Interviewer: The target is the cation tolerance protein CutA from Candidatus Roizmanbacteria.

Target sequence: MILIYITCQSVEQAKQIGRHLLEKRLCACVNIFDHMMPMYWWPPKEGKISEDSEVVLLIKTLEEKFDEIERQVKKLHTDSTPCIFSIKVDRVSKQYYEWIKGEIV

Starting antibody Fv, numbered sequentially along each chain: VH: EVKLVESGGGLVQPGGSLKLSCATSGFRFDYYAMYWVRQNSEKRLEWVAFIDAIGRQTFYADIVKGRFTISRDNAKNTLYLQMSRLKSEDTAMYYCTRDNKRHYTRPSDNVQFADWGQGTLVTVSA VL: DIQMTQTTSSLSASLGDRVTISCRASQDIDGDLNWYQQKPDGTVKLLIFYASFLHSGVPSRFSGSGSGTDYSLTISNLEQEDIATYFCQQSYTGSPTFGGGTKLEIL

The predicted pose of the binder on its target:
């Protein structure tokens, strides 16, 4: 299984994306973490660090779902170049993994 | 709260020039691509121009290309449209609009005109 | 350019009614269609993006559907504030283009 890490501008957007992915059976669970503060370079090549208040959306799913999830997230996301990447899960409890597989098409 | 306030419209003769401004507030202006959209007397909406968040890439509708220049001043949170060699067909209500999406590097090909100003009227007649 | 057609230019309905406004693209746009509301005072708001997703703050009585070339906006339980002209706009490819609008009046 994998975790897909996504940053969103708001809880409302994270919920909209999360609900959409669940309804399409592309994942079994999402976790939404409010109150994340990214620090990053913006505008490009100007030497300025920007700070925002954002949200983390974690998606629990199978490795083969990444490409379709990325495609779906890009439709809804309010960033033109959204932060989307996966983390491979080394070990997962057997009963939890079976549940995940059972909810995903 | 996102606010977009257009100004600079008015009556101008054919062949004349006019510069529109859009004062913005309530958001980080240098995060967003901006657009001009116009509505003619027949109520048809037409995209006019695009500028990316940092003012380096611009695109224009074919009908205004070479006559109109979109620009921005990110220090003043202001969008501009310089219009030259105006024609009667350019008579319209001009709206300043903000993209729904933040642009970190490059603009999206697709647009969602999320926020609109009240418009400023440009009339081109003798 | 992709032409967007709203064949109904004007529509009348009563408070509490359910109405559907149609939009057709000259080619398949893969759901990349937005809906806008323009009030009589000229105020424009985004209602629906990517055919069916509500923009933030839009009441749930608004819904969008469709695929390919054919799309629709449905307004359930019409309210007085829904008096407006409704425009579709494609965001699939090339220059963004708008439909001609459908003016909604409430009897």

Designer: All structures and binding changes here are computed, and none is confirmed by measurement.

Interviewer: The first round changes heavy-chain D to T at position 30 and light-chain Y to F at position 50. What happens?

Designer: Predicted binding is about the same, so the start remains the running best. Heavy-chain position 30 hydrogen-bonds to target W42 through its backbone, which threonine preserves. The light-chain ring still rests against target K75 without its hydroxyl.

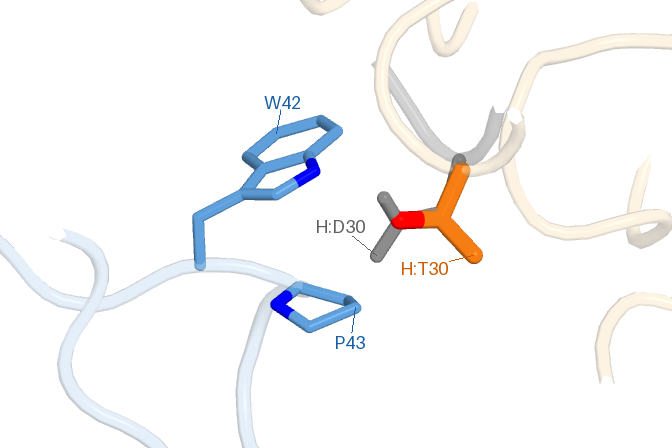
Heavy-chain D to T at position 30 near target W42 and P43, with the old side chain gray, the new one orange and target residues blue. Here and below, any dashes link polar atoms that lie close in one sampled model; the description keeps to bonds found in a majority of the models.

Interviewer: What about heavy-chain H to F at position 103 with Y to T at position 104?

Designer: The modelled interaction gets stronger, and both mutations are kept. In this CDR-H3 loop, H103 lies against target S80 and Y104 against target W42. Afterwards, F103 takes over the W42 contact while T104 only grazes S80. A nonpolar ring plausibly suits the tryptophan, though neither mutation can be credited alone.

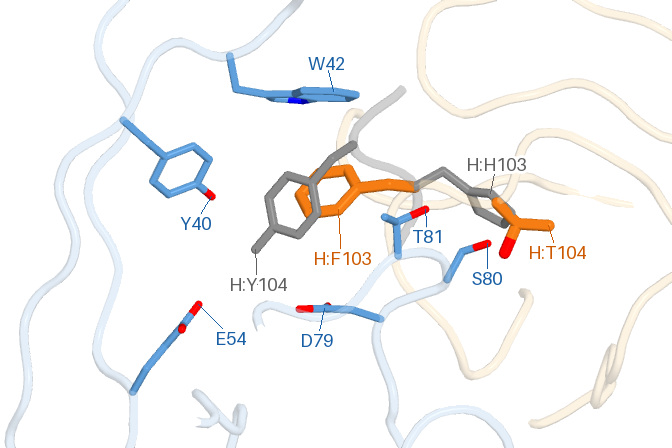
Heavy-chain H to F at position 103 and Y to T at position 104, near target Y40, W42, D79 and S80.

Interviewer: And heavy-chain R to S at position 56, with light-chain F to Y at position 53?

Designer: The predicted effect is neutral, and neither is kept. Serine gives up arginine's hydrogen bond to the target P44 backbone. Tyrosine retains the ring's contacts with target Q16, H20 and L76 and adds a hydrogen bond to H20. These changes may cancel, or both may matter little.

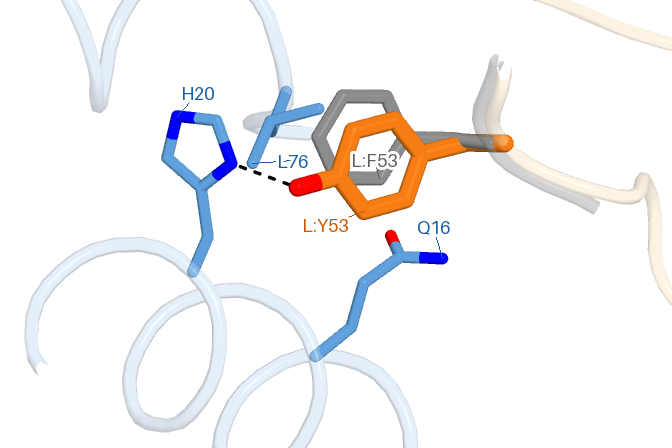
Light-chain F to Y at position 53 beside target Q16, H20 and L76.

Interviewer: How do heavy-chain T to L at position 105 and N to L at position 110 fare?

Designer: They are predicted to boost binding and join the running best. Position 105 goes from brushing target S80 to resting on W42. Position 110 trades a hydrogen bond to the target K75 backbone for packing against that residue. The added nonpolar contact may outweigh losses elsewhere: heavy-chain Y31 leaves target D52, and heavy-chain I54 leaves target W42.

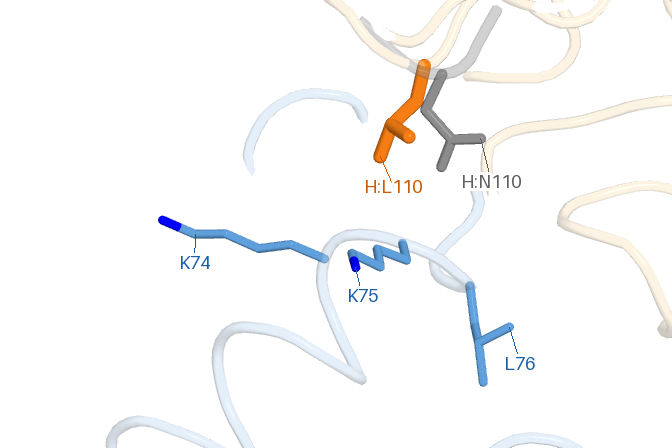
Heavy-chain N to L at position 110 near target K74, K75 and L76.

Interviewer: Next is heavy-chain Y to V at position 31, with light-chain F to Y at position 53.

Designer: The calculation disfavors the pair, so it is dropped. Valine still meets target W42 but cannot make tyrosine's hydrogen bond to Y40. Light-chain Y53 bonds to target H20 and loses contact with Q16. Since that mutation also appears in a neutral round, I suspect the valine.

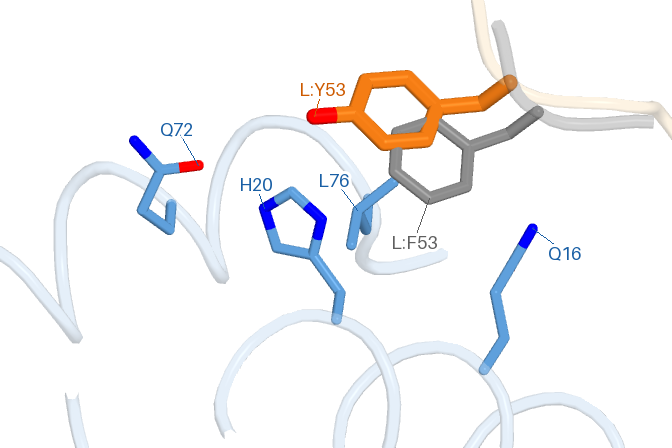
Light-chain F to Y at position 53 with target Q16, H20, Q72 and L76.

Interviewer: What does heavy-chain R to Y at position 28 do alone?

Designer: Modelled binding hardly moves, and arginine stays. Its salt bridge with target D52 and hydrogen bond to the E51 backbone give way to a faint touch on D52. The contacts don't explain why that costs so little.

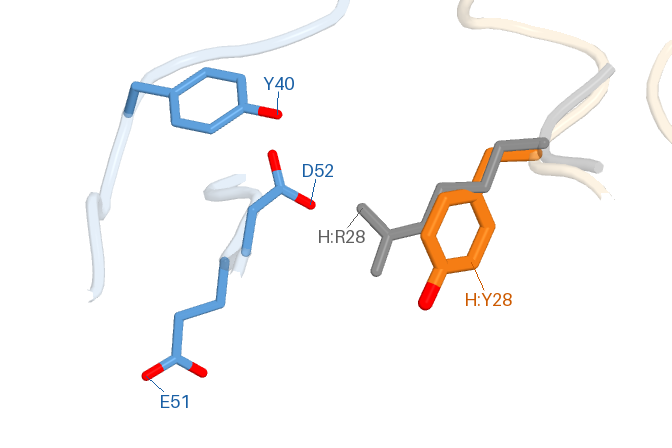
Heavy-chain R to Y at position 28 near target Y40, E51 and D52.

Interviewer: And heavy-chain Y to R at position 31 with R to Y at position 102?

Designer: The modelled interaction gets much weaker, so the running best stands. R31 keeps the contacts with target Y40 and W42, and Y102 keeps the backbone hydrogen bonds to target T78 and S80. However, R102's salt bridges with target D52, E54 and D79 vanish. Removing the positive charge from that acidic cluster is the likely cause.

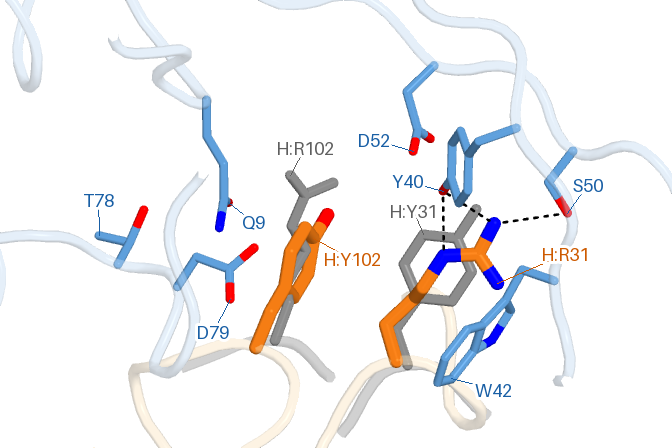
Heavy-chain R to Y at position 102 and Y to R at position 31, with target Y40, W42, D52 and D79.

Interviewer: How about heavy-chain D to Y at position 30?

Designer: The calculation is indifferent, and the mutation is not kept. The backbone bond to target W42 persists, while tyrosine adds packing against W42 and P43 and a hydrogen bond to K48. Extra contacts need not improve predicted binding.

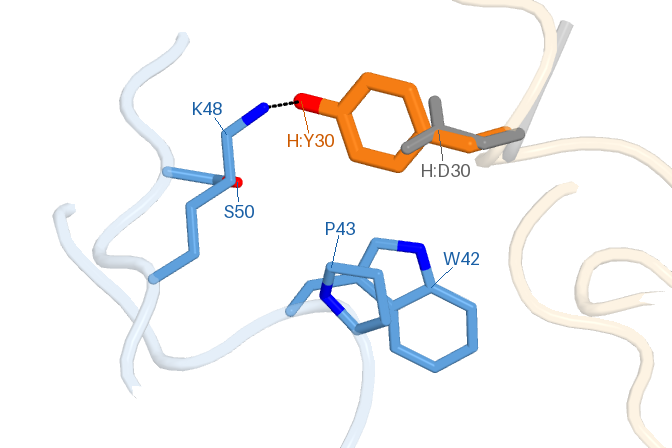
Heavy-chain D to Y at position 30 beside target W42, P43 and K48.

Interviewer: What follows from heavy-chain F to S at position 103 and light-chain L to Q at position 54?

Designer: The predicted effect is negative, and both are discarded. In the running best, F103 nestles against target Y40, W42 and D79, whereas serine only skims W42 and S80. Light-chain position 54 goes from a faint contact to a backbone hydrogen bond with target Q16, apparently too little to offset the missing ring.

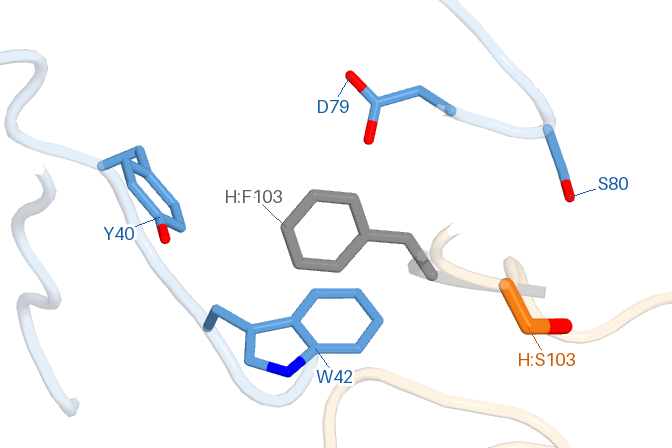
Heavy-chain F to S at position 103 with target Y40, W42, D79 and S80.

Interviewer: And heavy-chain L to I at position 105?

Designer: Predicted binding is essentially unchanged, so leucine remains. Isoleucine loses the packing against target W42 and finds no lasting replacement, which suggests that this particular contact contributes little.

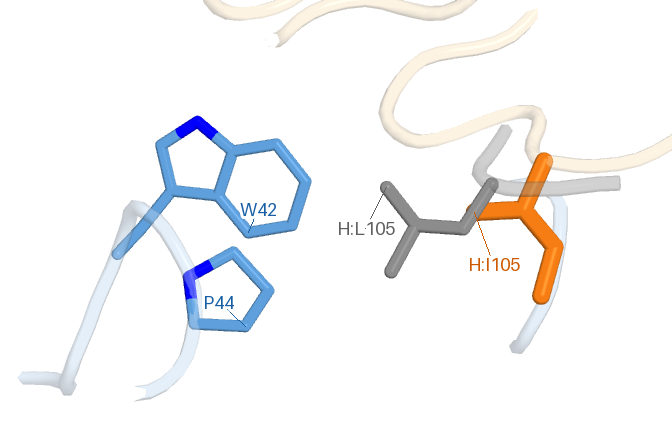
Heavy-chain L to I at position 105 near target W42 and P44.

Interviewer: What about heavy-chain F to L at position 103 with light-chain Y to S at position 50?

Designer: They are predicted to diminish binding greatly and are dropped. Leucine reaches target W42 but loses Y40 and D79. Serine hydrogen-bonds to the target K75 backbone but lacks tyrosine's packing against K75 and L76. Broad aromatic rings probably cover these surfaces better, though the loss cannot be divided between the mutations.

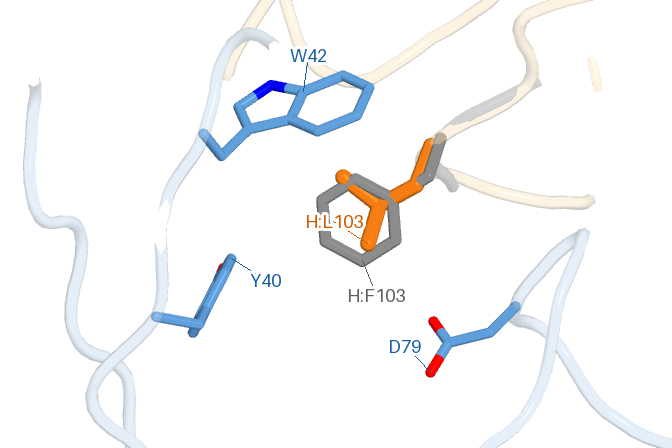
Heavy-chain F to L at position 103 with target Y40, W42 and D79.

Interviewer: Next come heavy-chain D to N at position 30 and N to R at position 100.

Designer: The calculation favors this pair, making it the running best. N30 retains the backbone bond to target W42. Where N100 only grazes target T78, R100 hydrogen-bonds to the backbones of L76 and H77. Arginine's reach and hydrogen-bond donors may suit the carbonyls at this helix end, although removing the charge at position 30 could also help.

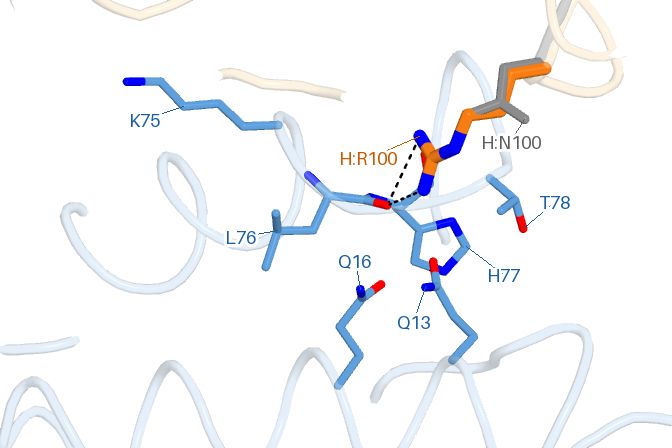
Heavy-chain N to R at position 100 near target L76, H77 and T78.

Interviewer: How do heavy-chain N to Y at position 30 and I to W at position 54 turn out?

Designer: The modelled interaction gets weaker, and neither is kept. Y30 adds packing against target W42, and W54 spreads from target P43 onto W42 and P44. Meanwhile, heavy-chain Y31 loses its packing with target Y40 and its bond to S50, and heavy-chain L105 leaves target W42. The bulky rings may disturb their neighbors.

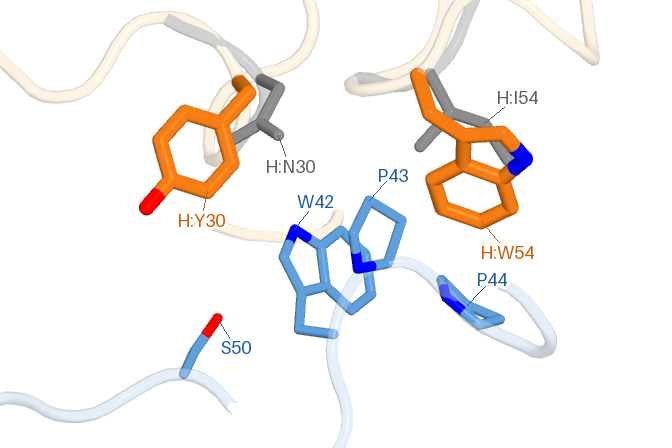
Heavy-chain I to W at position 54 and N to Y at position 30, around target W42, P43 and P44.

Interviewer: And heavy-chain R to E at position 102?

Designer: The predicted effect is strongly negative, so arginine stays. Glutamate keeps the backbone bonds to target T78 and S80, but loses the salt bridges with D52, E54 and D79 and places a like charge near D79. As a lone mutation, it strengthens the inference that this site needs a positive charge.

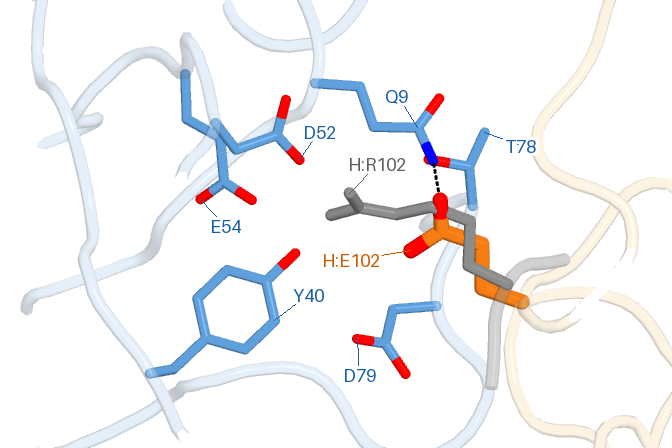
Heavy-chain R to E at position 102 among target Q9, D52, E54 and D79.

Interviewer: What about heavy-chain Y to G at position 32 with light-chain F to H at position 49?

Designer: The pair is predicted to diminish binding and is set aside. Glycine loses tyrosine's slight touch on target Q9. Framework residue F49 sits against target Q16 and L76, which histidine scarcely reaches. Either the lost packing or a more flexible heavy-chain loop could be responsible.

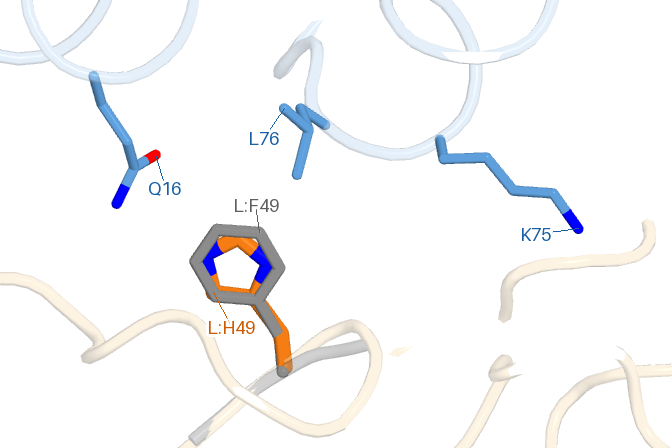
Light-chain F to H at position 49 near target Q16, K75 and L76.

Interviewer: And heavy-chain R to K at position 56 with light-chain S to R at position 56?

Designer: The modelled interaction holds steady, and the running best is unchanged. The heavy chain loses a marginal contact with target E46, and the light chain a hydrogen bond to target E12. Neither replacement finds a stable partner, so those contacts seem dispensable.

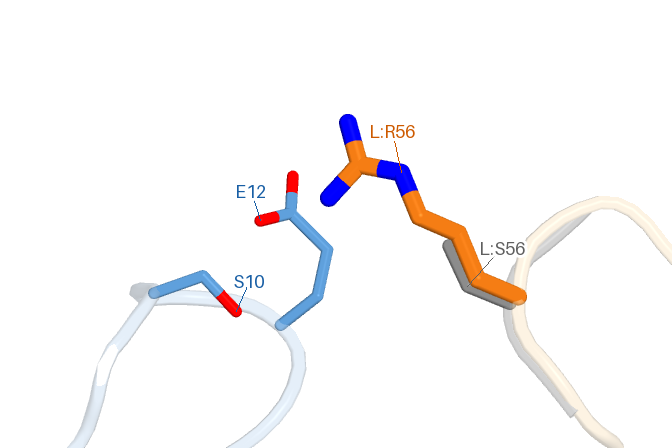
Light-chain S to R at position 56 near target S10 and E12.

Interviewer: What does light-chain G to V at position 94 do?

Designer: The predicted effect is positive, and valine is kept. Neither residue makes lasting contact with the target. Elsewhere, light-chain Y50 gains packing against target L76 but loses its hydrogen bond to K75, and heavy-chain K101 loses its bond to the target K74 backbone. Valine might stiffen CDR-L3, but the contacts don't explain the gain.

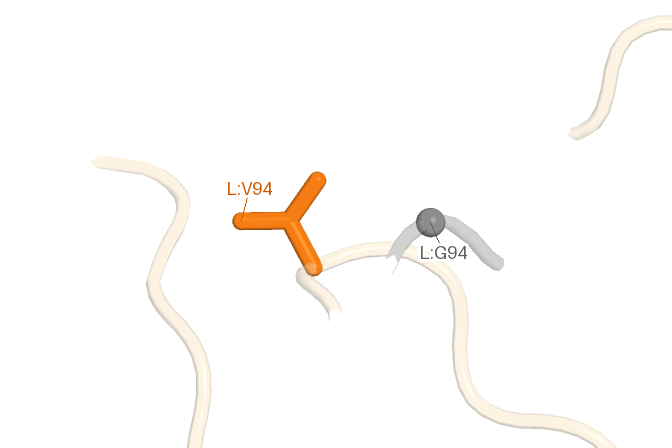
Light-chain G to V at position 94, with no target residue close enough to be drawn.

Interviewer: Which design is best overall?

Designer: That one, which is predicted to bind far better than the start. It carries heavy-chain N30, R100, F103, T104, L105 and L110, plus light-chain V94.

Its sequence is: VH: EVKLVESGGGLVQPGGSLKLSCATSGFRFNYYAMYWVRQNSEKRLEWVAFIDAIGRQTFYADIVKGRFTISRDNAKNTLYLQMSRLKSEDTAMYYCTRDRKRFTLRPSDLVQFADWGQGTLVTVSA VL: DIQMTQTTSSLSASLGDRVTISCRASQDIDGDLNWYQQKPDGTVKLLIFYASFLHSGVPSRFSGSGSGTDYSLTISNLEQEDIATYFCQQSYTVSPTFGGGTKLEIL

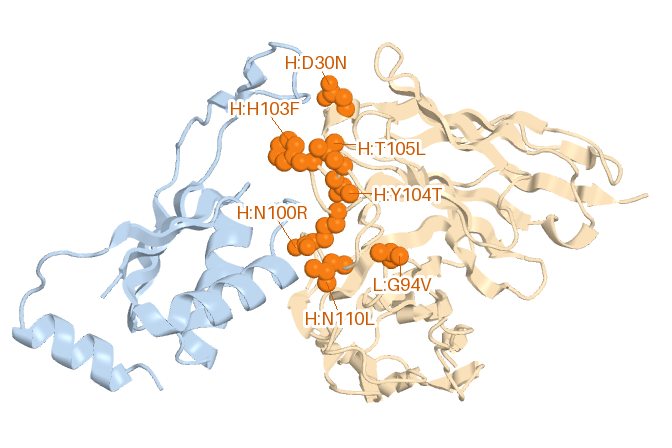
The whole final complex, with the target pale blue, the binder pale orange and side chains that differ from the start as orange spheres.

Interviewer: So what does this target want from a binder?

Designer: The predictions most clearly favor arginine at heavy-chain position 102, facing target D52, E54 and D79. Around target Y40 and W42, they favor heavy-chain F103 for its broad nonpolar ring and Y31 for packing combined with hydrogen bonding. Around target K75 and L76, they favor light-chain aromatics at positions 49 and 50, a long hydrogen-bond donor at heavy-chain position 100 and leucine at heavy-chain position 110. Apart from R102, these preferences are inferred from paired mutations. Away from the contacts, light-chain V94 is favored over glycine.

Heavy-chain position 30 bonds through its backbone and tolerates varied side chains. The predictions argue against removing or reversing the charge at heavy-chain position 102, shrinking the central aromatics, or putting large rings at heavy-chain positions 30 and 54 together.